# Fitting a minibinder to a DUF2384 domain-containing protein

A surface that mixes hydrocarbon with charge poses two problems for a binder. Its nonpolar groups need a close fit that excludes water, while its polar groups need partners to replace the water they lose. The target here, a DUF2384 domain-containing protein from Comamonadaceae, presented such a surface, built mostly from helices.

Target sequence: MDQAFRASGGIAGSDEVTALLRRHTDQPISVLARWIVDRDVLCFHWQSRSMLPLFQFDPHTLTPRQPVVAVLGELAPALSDWEIALWFARCNPWLDDAAPVDAIDVDQRAVYEAARVDRYLIHG

Starting minibinder, 79 residues: DRERRLEVMRIVVYQRRSDLGIPADIDELPLKTYVDKDGNIVGATAIDEDGNPTLYVRLSLDFNIKYSTREEDAPKIFQ

This is the structural model for those sequences.
Amino acid sequence: MDQAFRASGGIAGSDEVTALLRRHTDQPISVLARWIVDRDVLCFHWQSRSMLPLFQFDPHTLTPRQPVVAVLGELAPALSDWEIALWFARCNPWLDDAAPVDAIDVDQRAVYEAARVDRYLIHG
Amino acid sequence: DRERRLEVMRIVVYQRRSDLGIPADIDELPLKTYVDKDGNIVGATAIDEDGNPTLYVRLSLDFNIKYSTREEDAPKIFQ
């Protein structure tokens, strides 16, 4: 998992994300908690820590990127956060074998449509 | 849902222990969770390796967070 996101900024612990969020809010833990429960962000348990891929955040505002949130909305009924993270990291045939994490900055609509197709293929 | 509130509860407890300067050298955080009538996790008690409570936390459904290290405060927190 860690190497899957190395080129896209890596993964961070919830403590690291909370520390960064303190620059933007007085209530970083409540903000992060709301994002996780609402599925605005991916968060998975890895090596006894809560981990978040950094690509899903806007680097200037440190808020969830809306193109990623839209993809999460499509995949969440079918997939866990761990499975969605793998989906973003793996080559995708609908994206000419690019990984969604690499393609989302180039063609966010194509990534969203790939997610819709893959959701329907899982559930029909 | 339940899995997501559990992960959030781990985050809340871990961060509060860090703020209090309690050593976090083991990533396992044994928690006793509390649920409402609908099965939503609304609180937790962090347990040390001897089974003693060390931190009481409430996370409301609207994400208000309350803490105490004292057992006598637990009724106020979980009310």
């Amino acid at each position: 998992m860690d190497q899957a996101f190395r080129a896209s900024g890596g993964i961070a612990g919830s403590d690291e994300v909370t520390a960064l969020l303190r620059r933007h809010t007085d209530q970083p833990i409540s903000v992060l908690a709301r994002w996780i429960v609402d599925r605005d962000v991916l968060c998975f348990h890895w090596q006894s820590r809560s981990m978040l891929p950094l690509f899903q955040f806007d680097p200037h505002t440190l808020t969830p990127r809306q193109p990623v949130v839209a993809v999460l909305g499509e995949l969440a009924p079918a997939l866990s956060d761990w499975e969605i993270a793998l989906w973003f990291a793996r080559c995708n045939p609908w994206l000419d074998d690019a990984a969604p994490v690499d393609a989302i900055d180039v063609d966010q609509r194509a990534v969203y449509e790939a997610a819709r197709v893959d959701r329907y293929l899982i559930h029909g | 849902d339940r899995e997501r509130r559990l992960e959030v509860m781990r985050i809340v407890v871990y961060q509060r222990r860090s703020d209090l300067g309690i050593p976090a050298d083991i990533d396992e955080l044994p928690l006793k969770t509390y649920v409402d009538k609908d099965g939503n996790i609304v609180g937790a008690t962090a347990i040390d390796e001897d089974g003693n409570p060390t931190l009481y936390v409430r996370l409301s459904l609207d994400f208000n967070i309350k803490y105490s290290t004292r057992e006598e405060d637990a009724p106020k927190i979980f009310q």

All structures and effects on binding described here were computed, not measured, and may be mistaken.

In the starting model, the binder laid its first helix across the site. Binder R4 and D19 formed salt bridges with target D81 and R22, respectively, and between them binder E7, V8, I11, Y14 and Q15 lined the interface. The binder's fourth strand contributed F63 and I65, and its loops added D27 and D62. Each new design carried several swaps in the binder and was compared with the running best, initially the starting sequence.

## Design 1: R4Y + R10H + Q15H

R4Y + R10H + Q15H is expected to hurt binding greatly. Binder R4 had paired with target D81 and hydrogen-bonded to the backbone of target I36, while binder Q15 had rested against target T18 and I29. Binder R10 had only grazed the target. The variant could not be placed reliably, so the loss of arginine's charge at position 4 was only one possible cause.

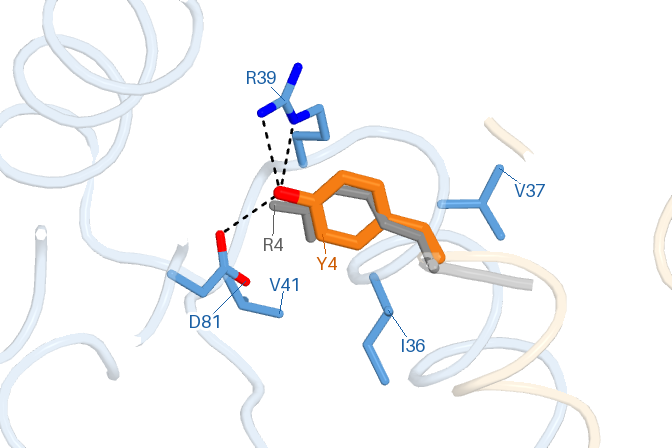
R4Y near target I36, R39 and D81, with the old side chain in gray, the new one in orange and target residues in blue. The close-ups each come from a single predicted structure, whose polar contacts are dashed; the text counts only contacts that most of the models share.

## Design 2: R4Y + F63L + I65D

The combination R4Y + F63L + I65D is expected to hurt. Binder F63 had covered target A33, R34 and V37, and binder I65 had leaned on target I29. The new binding geometry was uncertain, but leucine offered less surface than phenylalanine, and a charged aspartate was probably a poor neighbor for the target's isoleucine.

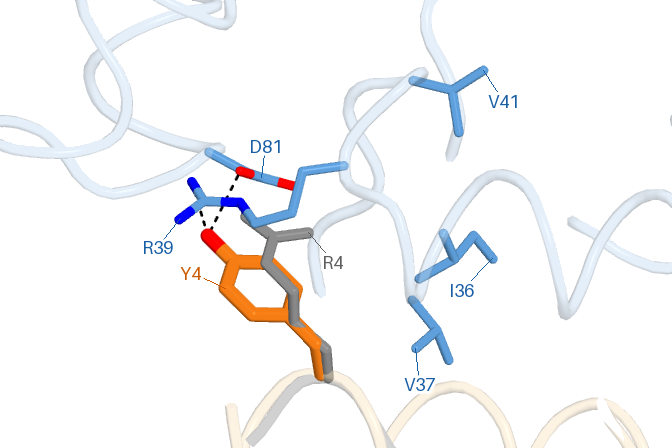
R4Y beside target I36, V37, R39 and D81.

## Design 3: E7H + D62Q + Y67F

Together, E7H + D62Q + Y67F are expected to hurt severely. Binder E7 had hydrogen-bonded to target H45 and S50, the backbone of binder D62 had bonded to target R34, and binder Y67 had made no lasting contact. No dependable complex emerged. Removing two carboxylates near the target's hydrogen-bond donors may have been costly.

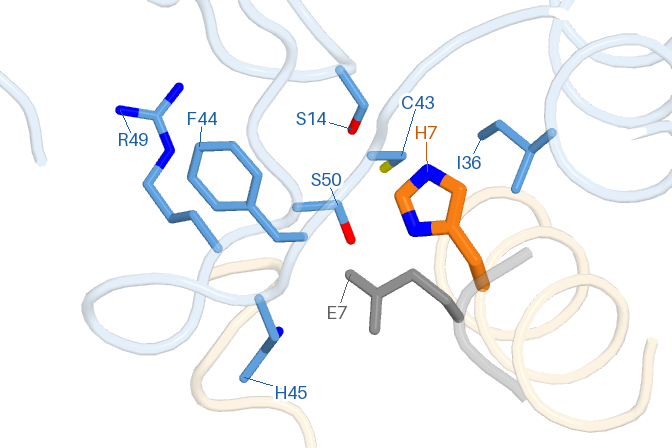
E7H laid onto the earlier design's pose, near target H45 and S50.

## Design 4: I11Q + V12Y

The pair I11Q + V12Y is expected to hurt substantially. Binder I11 had sat against target S14 and S50, and binder V12 had brushed target I29. A polar amide and a bulky ring might have kept the helix from seating, although the model was too uncertain to show this.

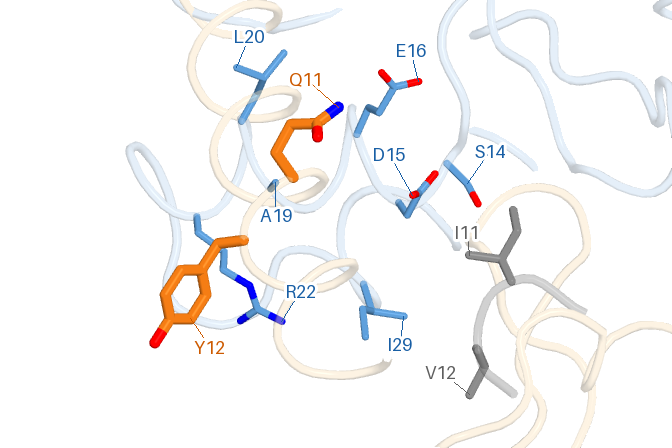
I11Q + V12Y overlaid on the earlier pose, with target S14, D15, R22 and I29.

## Design 5: I11L + R17L + S18H

I11L + R17L + S18H is expected to help binding. Binder L11 lay against target L32, whereas isoleucine had met target S14 and S50. Binder H18 reached target D15, a contact the shorter serine had lacked, and binder position 17 stayed clear of the target.

Nearby, binder Q15 gained a hydrogen bond to target S14 and packing against target S14 and D15. In exchange, binder E7 lost its bond to target S50, and binder Y14 left target D15. Leucine branches farther from the backbone than isoleucine and favors helices, which may have improved the fit, but no single swap could be credited. All three were carried forward in the new running best.

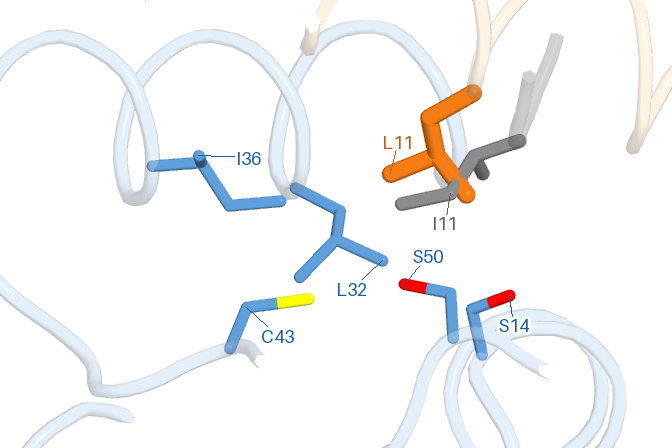
I11L among target S14, L32, I36 and S50.

## Design 6: E7A + D25E + F63S

Introducing E7A + D25E + F63S is expected to hurt badly. Alanine could not reproduce the hydrogen bond from binder E7 to target H45, and serine had little with which to cover the patch beneath binder F63. Binder D25 had only skimmed target S48. Without a reliable complex, these losses were inferred from the old contacts.

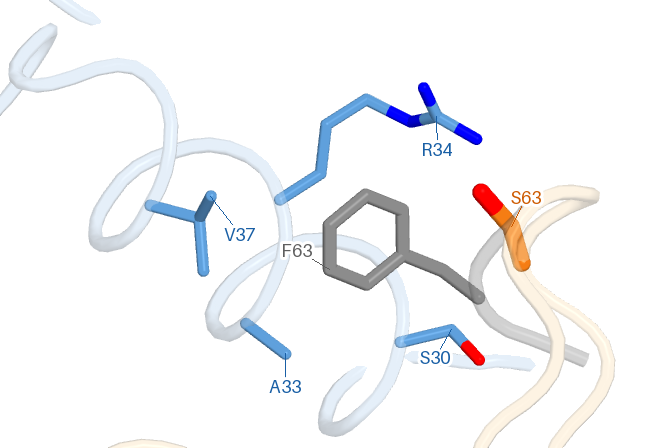
F63S superimposed on the earlier pose, beside target A33, R34 and V37.

## Design 7: D27E + F63I

D27E + F63I is expected to hurt greatly, although both swaps were chemically conservative. In the running best, binder D27 hydrogen-bonded to target H45. Glutamate lengthened that side chain, while isoleucine put a branched group where a flat ring had met target A33, R34 and V37. The variant's placement was unresolved, but the result suggested that preserving charge and hydrophobicity was not enough.

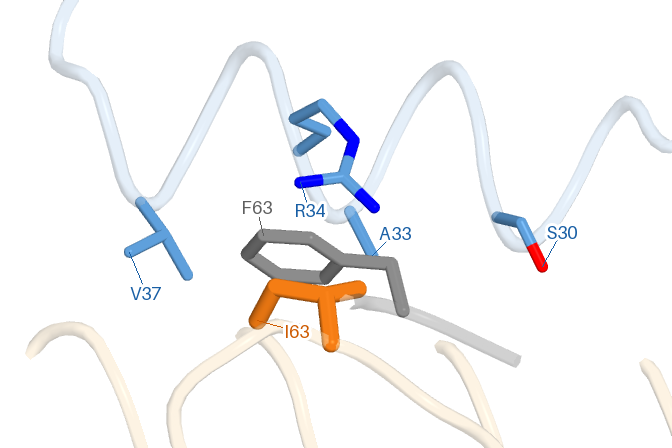
F63I facing target S30, A33, R34 and V37.

## Design 8: D19N + D27S

The swaps D19N + D27S are expected to hurt. Binder D19 had formed a salt bridge with target R22, but neutral N19 only brushed target R22 and I29. Binder S27 rested on target S48 without the aspartate's bond to target H45. Added packing between binder L11 and target S14 apparently did not repay the lost polar interactions.

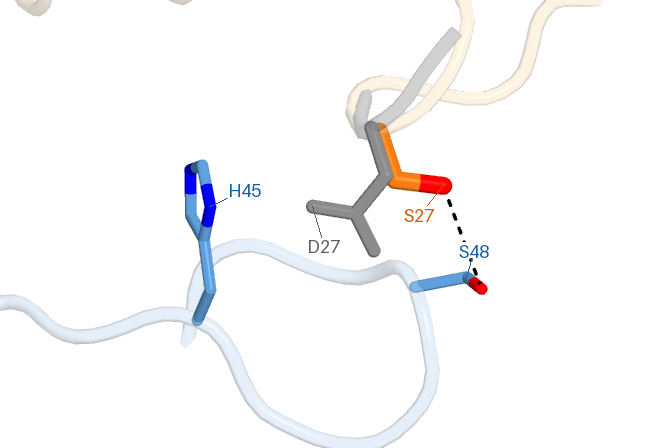
D27S with target H45 and S48.

## Design 9: R4Y + D25H + D62A

Combining R4Y + D25H + D62A is expected to hurt severely. The design removed the arginine that paired with target D81, and it yielded no trustworthy arrangement. Binder D25 had been marginal to the interface. Because binder D62 had bonded to target R34 through its backbone, any harm from alanine may have come through loop shape or charge.

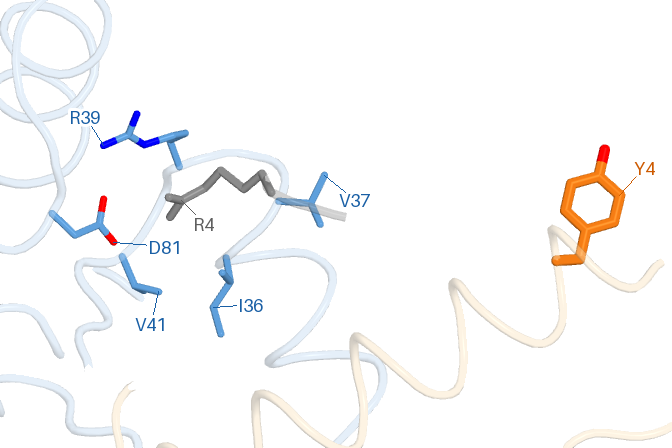
R4Y placed on the earlier pose, near target I36, R39 and D81.

## Design 10: E7L + D19Y + F63Y

E7L + D19Y + F63Y is expected to hurt by a wide margin. The binder gave up the acidic partners of target H45 and R22 and added a hydroxyl to the ring that had covered target A33 and V37. No convincing complex was found, and the hydroxyl's effect could not be separated from the rest.

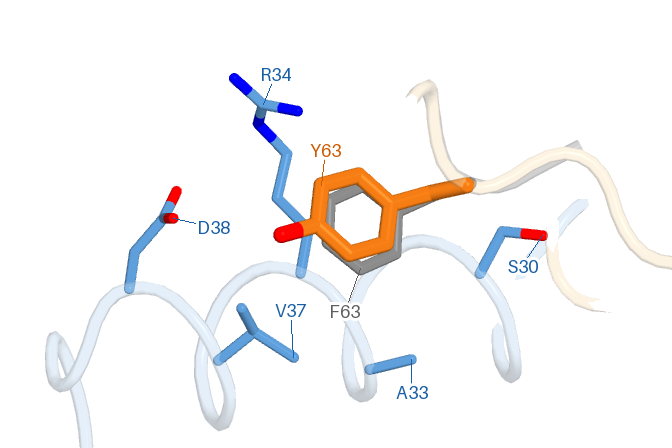
F63Y near target A33, R34, V37 and D38.

## Design 11: D19R + D25T + D27E

As a set, D19R + D25T + D27E is expected to hurt. Binder R19 placed a positive charge beside target R22, probably turning attraction into repulsion. Binder E27 hydrogen-bonded to target S48 instead of H45, and binder T25 lost a faint contact with that serine. Target S14 gained packing from binder L11 but lost it from binder Q15. Like design 8, this one altered both positions 19 and 27, so their contributions remained entangled.

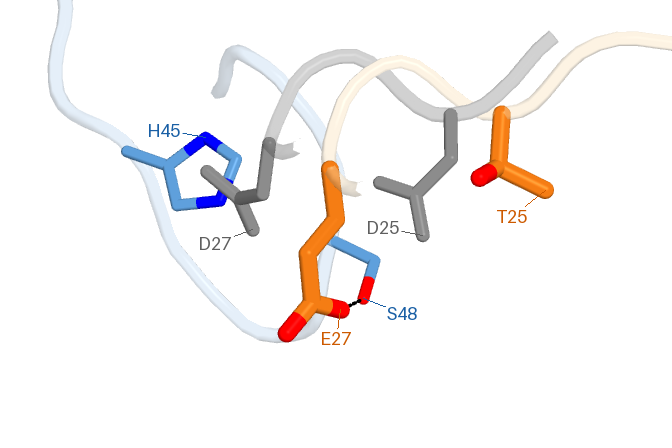
D27E + D25T beside target H45 and S48.

## Design 12: D27F + D62Q + F63L

The trio D27F + D62Q + F63L is expected to hurt heavily. Phenylalanine could not supply the hydrogen bond from binder D27 to target H45, and the other swaps altered both binder residues that had met target R34. Two separate regions may have been weakened, though the new contacts could not be established.

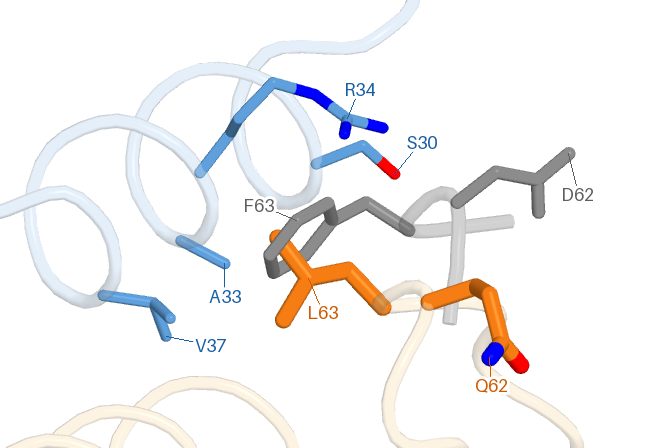
F63L + D62Q with target S30, A33, R34 and V37.

## Design 13: P30K + K32A + T33I

P30K + K32A + T33I is expected to help. These positions lay in the binder's first strand and made no persistent target contact before or after, so contacts did not explain the gain. Replacing proline restores a backbone hydrogen-bond donor, and isoleucine suits strands, so a steadier fold was one possibility. This design became the running best.

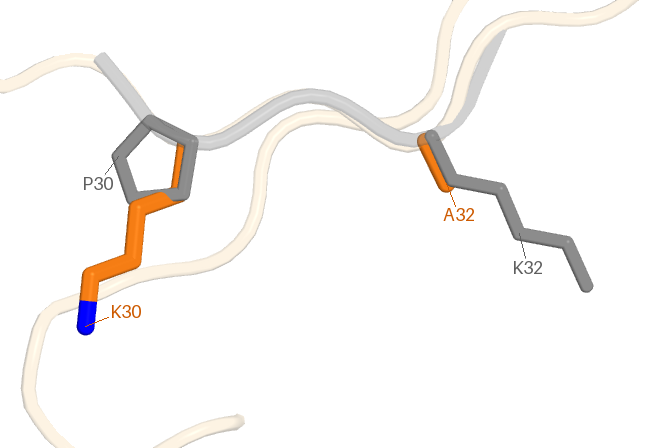
P30K + K32A, with no target residue close enough to be drawn.

## Design 14: L11N + D27S + F63M

Making L11N + D27S + F63M is expected to hurt sharply. Binder L11 had touched target L32, and binder D27 had by then bonded to both target H45 and S48. The variant had no well-defined position on the target. Plausibly, asparagine was too polar, serine too short, and flexible methionine a poor substitute for the ring over target A33 and V37.

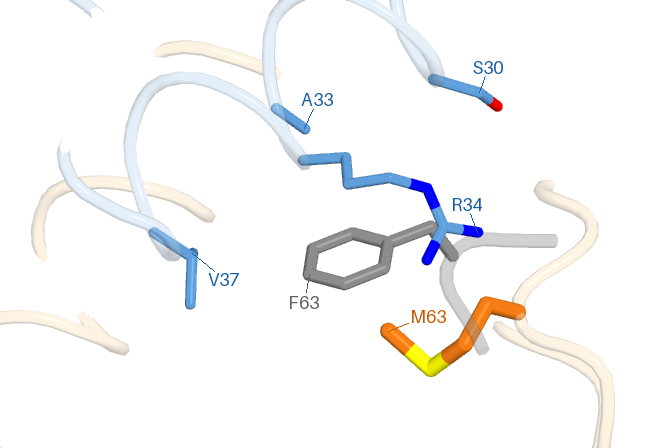
F63M laid onto the earlier pose, next to target A33, R34 and V37.

## Design 15: R16T + D25N

The pair R16T + D25N is expected to help. Binder position 16 grazed target I29 as either arginine or threonine, and binder N25 lost the aspartate's slight contact with target S48. These small differences left the improvement unexplained. Both swaps joined the running best.

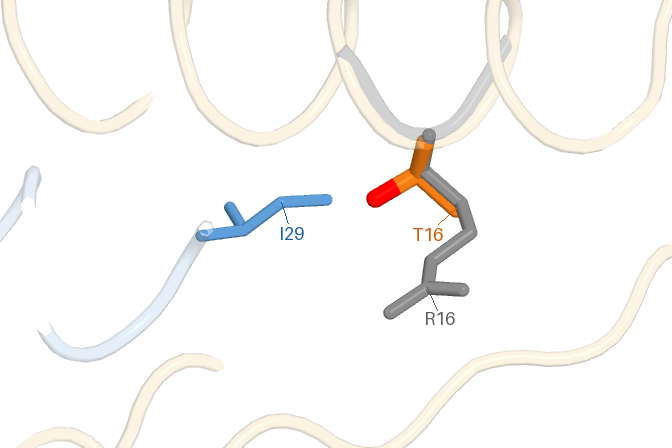
R16T near target I29.

## Design 16: L11M + V12A

L11M + V12A is expected to hurt. In the running best, binder L11 touched the target only lightly, whereas M11 pressed against target S14, L32 and A33. However, shrinking binder V12 to alanine loosened its contact with target I29, and binder I65 lost its packing against target S30. Those losses may have outweighed the methionine's added contact.

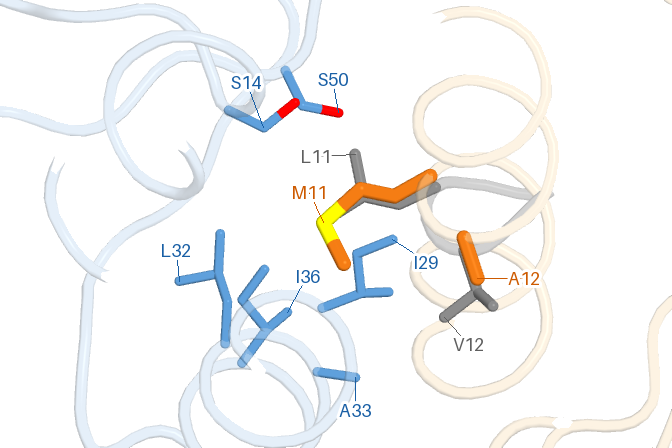
L11M + V12A among target S14, I29, L32 and A33.

## Design 17: R4Y + D62Y

Together, R4Y + D62Y are expected to hurt greatly. Binder Y4 hydrogen-bonded to target R39 and D81 and still lay against R39. It lacked the arginine's salt bridge, its bond to the backbone of target I36, and its packing against target I36 and V37. Binder Y62 also lost the backbone bond to target R34. Relieving the like-charge pairing of binder R4 and target R39 seemed insufficient compensation.

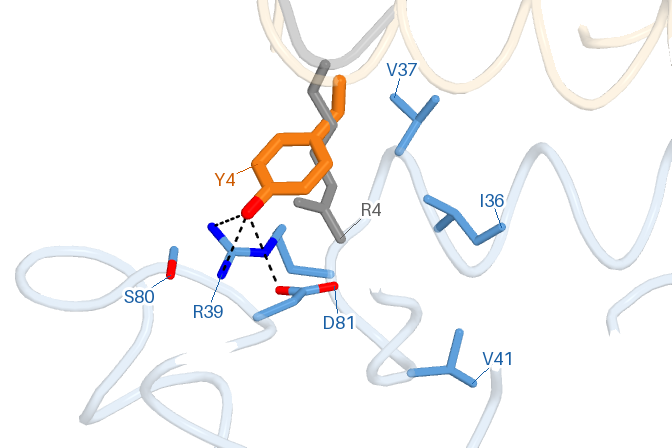
R4Y with target I36, V37, R39 and D81.

## The resulting design

Design 15 was the best overall. Its accumulated swaps, I11L + R16T + R17L + S18H + D25N + P30K + K32A + T33I, are expected to help binding greatly relative to the start, and its interface was predicted with confidence.

Final sequence: DRERRLEVMRLVVYQTLHDLGIPANIDELKLAIYVDKDGNIVGATAIDEDGNPTLYVRLSLDFNIKYSTREEDAPKIFQ

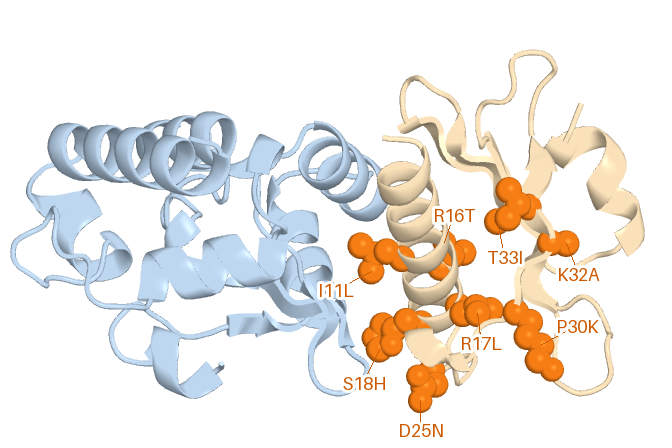
The final complex, with the target in pale blue, the binder in pale orange and side chains that differ from the start as orange spheres.

## What this target wants from a binder

The predictions favored a helix with complementary charges at its ends: binder R4 for target D81, and binder D19 for target R22. Between them they favored aliphatic side chains, with binder V8 against target A33, I36 and V37, binder V12 against target I29, and a lightly touching leucine at position 11. The amide of binder Q15 bonded to target S14 and T18, and binder H18 lay against target D15.

Outside the helix, the favored design kept binder F63 over target A33, R34 and V37, and binder I65 against target I29 and S30. Two loop aspartates completed the interface, binder D27 bonding to target S48 and the backbone of binder D62 to target R34.

The predictions disfavored designs with tyrosine at binder position 4, a polar amide at 11, or any tested replacement of D19, D27, D62 or F63. Designs replacing binder E7 also fared poorly, although it was not among the final contacts. Because every swap came with others, these preferences remained inferences. The combinations expected to help all preserved the salt bridges and the aromatic contact, and mostly changed residues at the rim of the interface or away from it.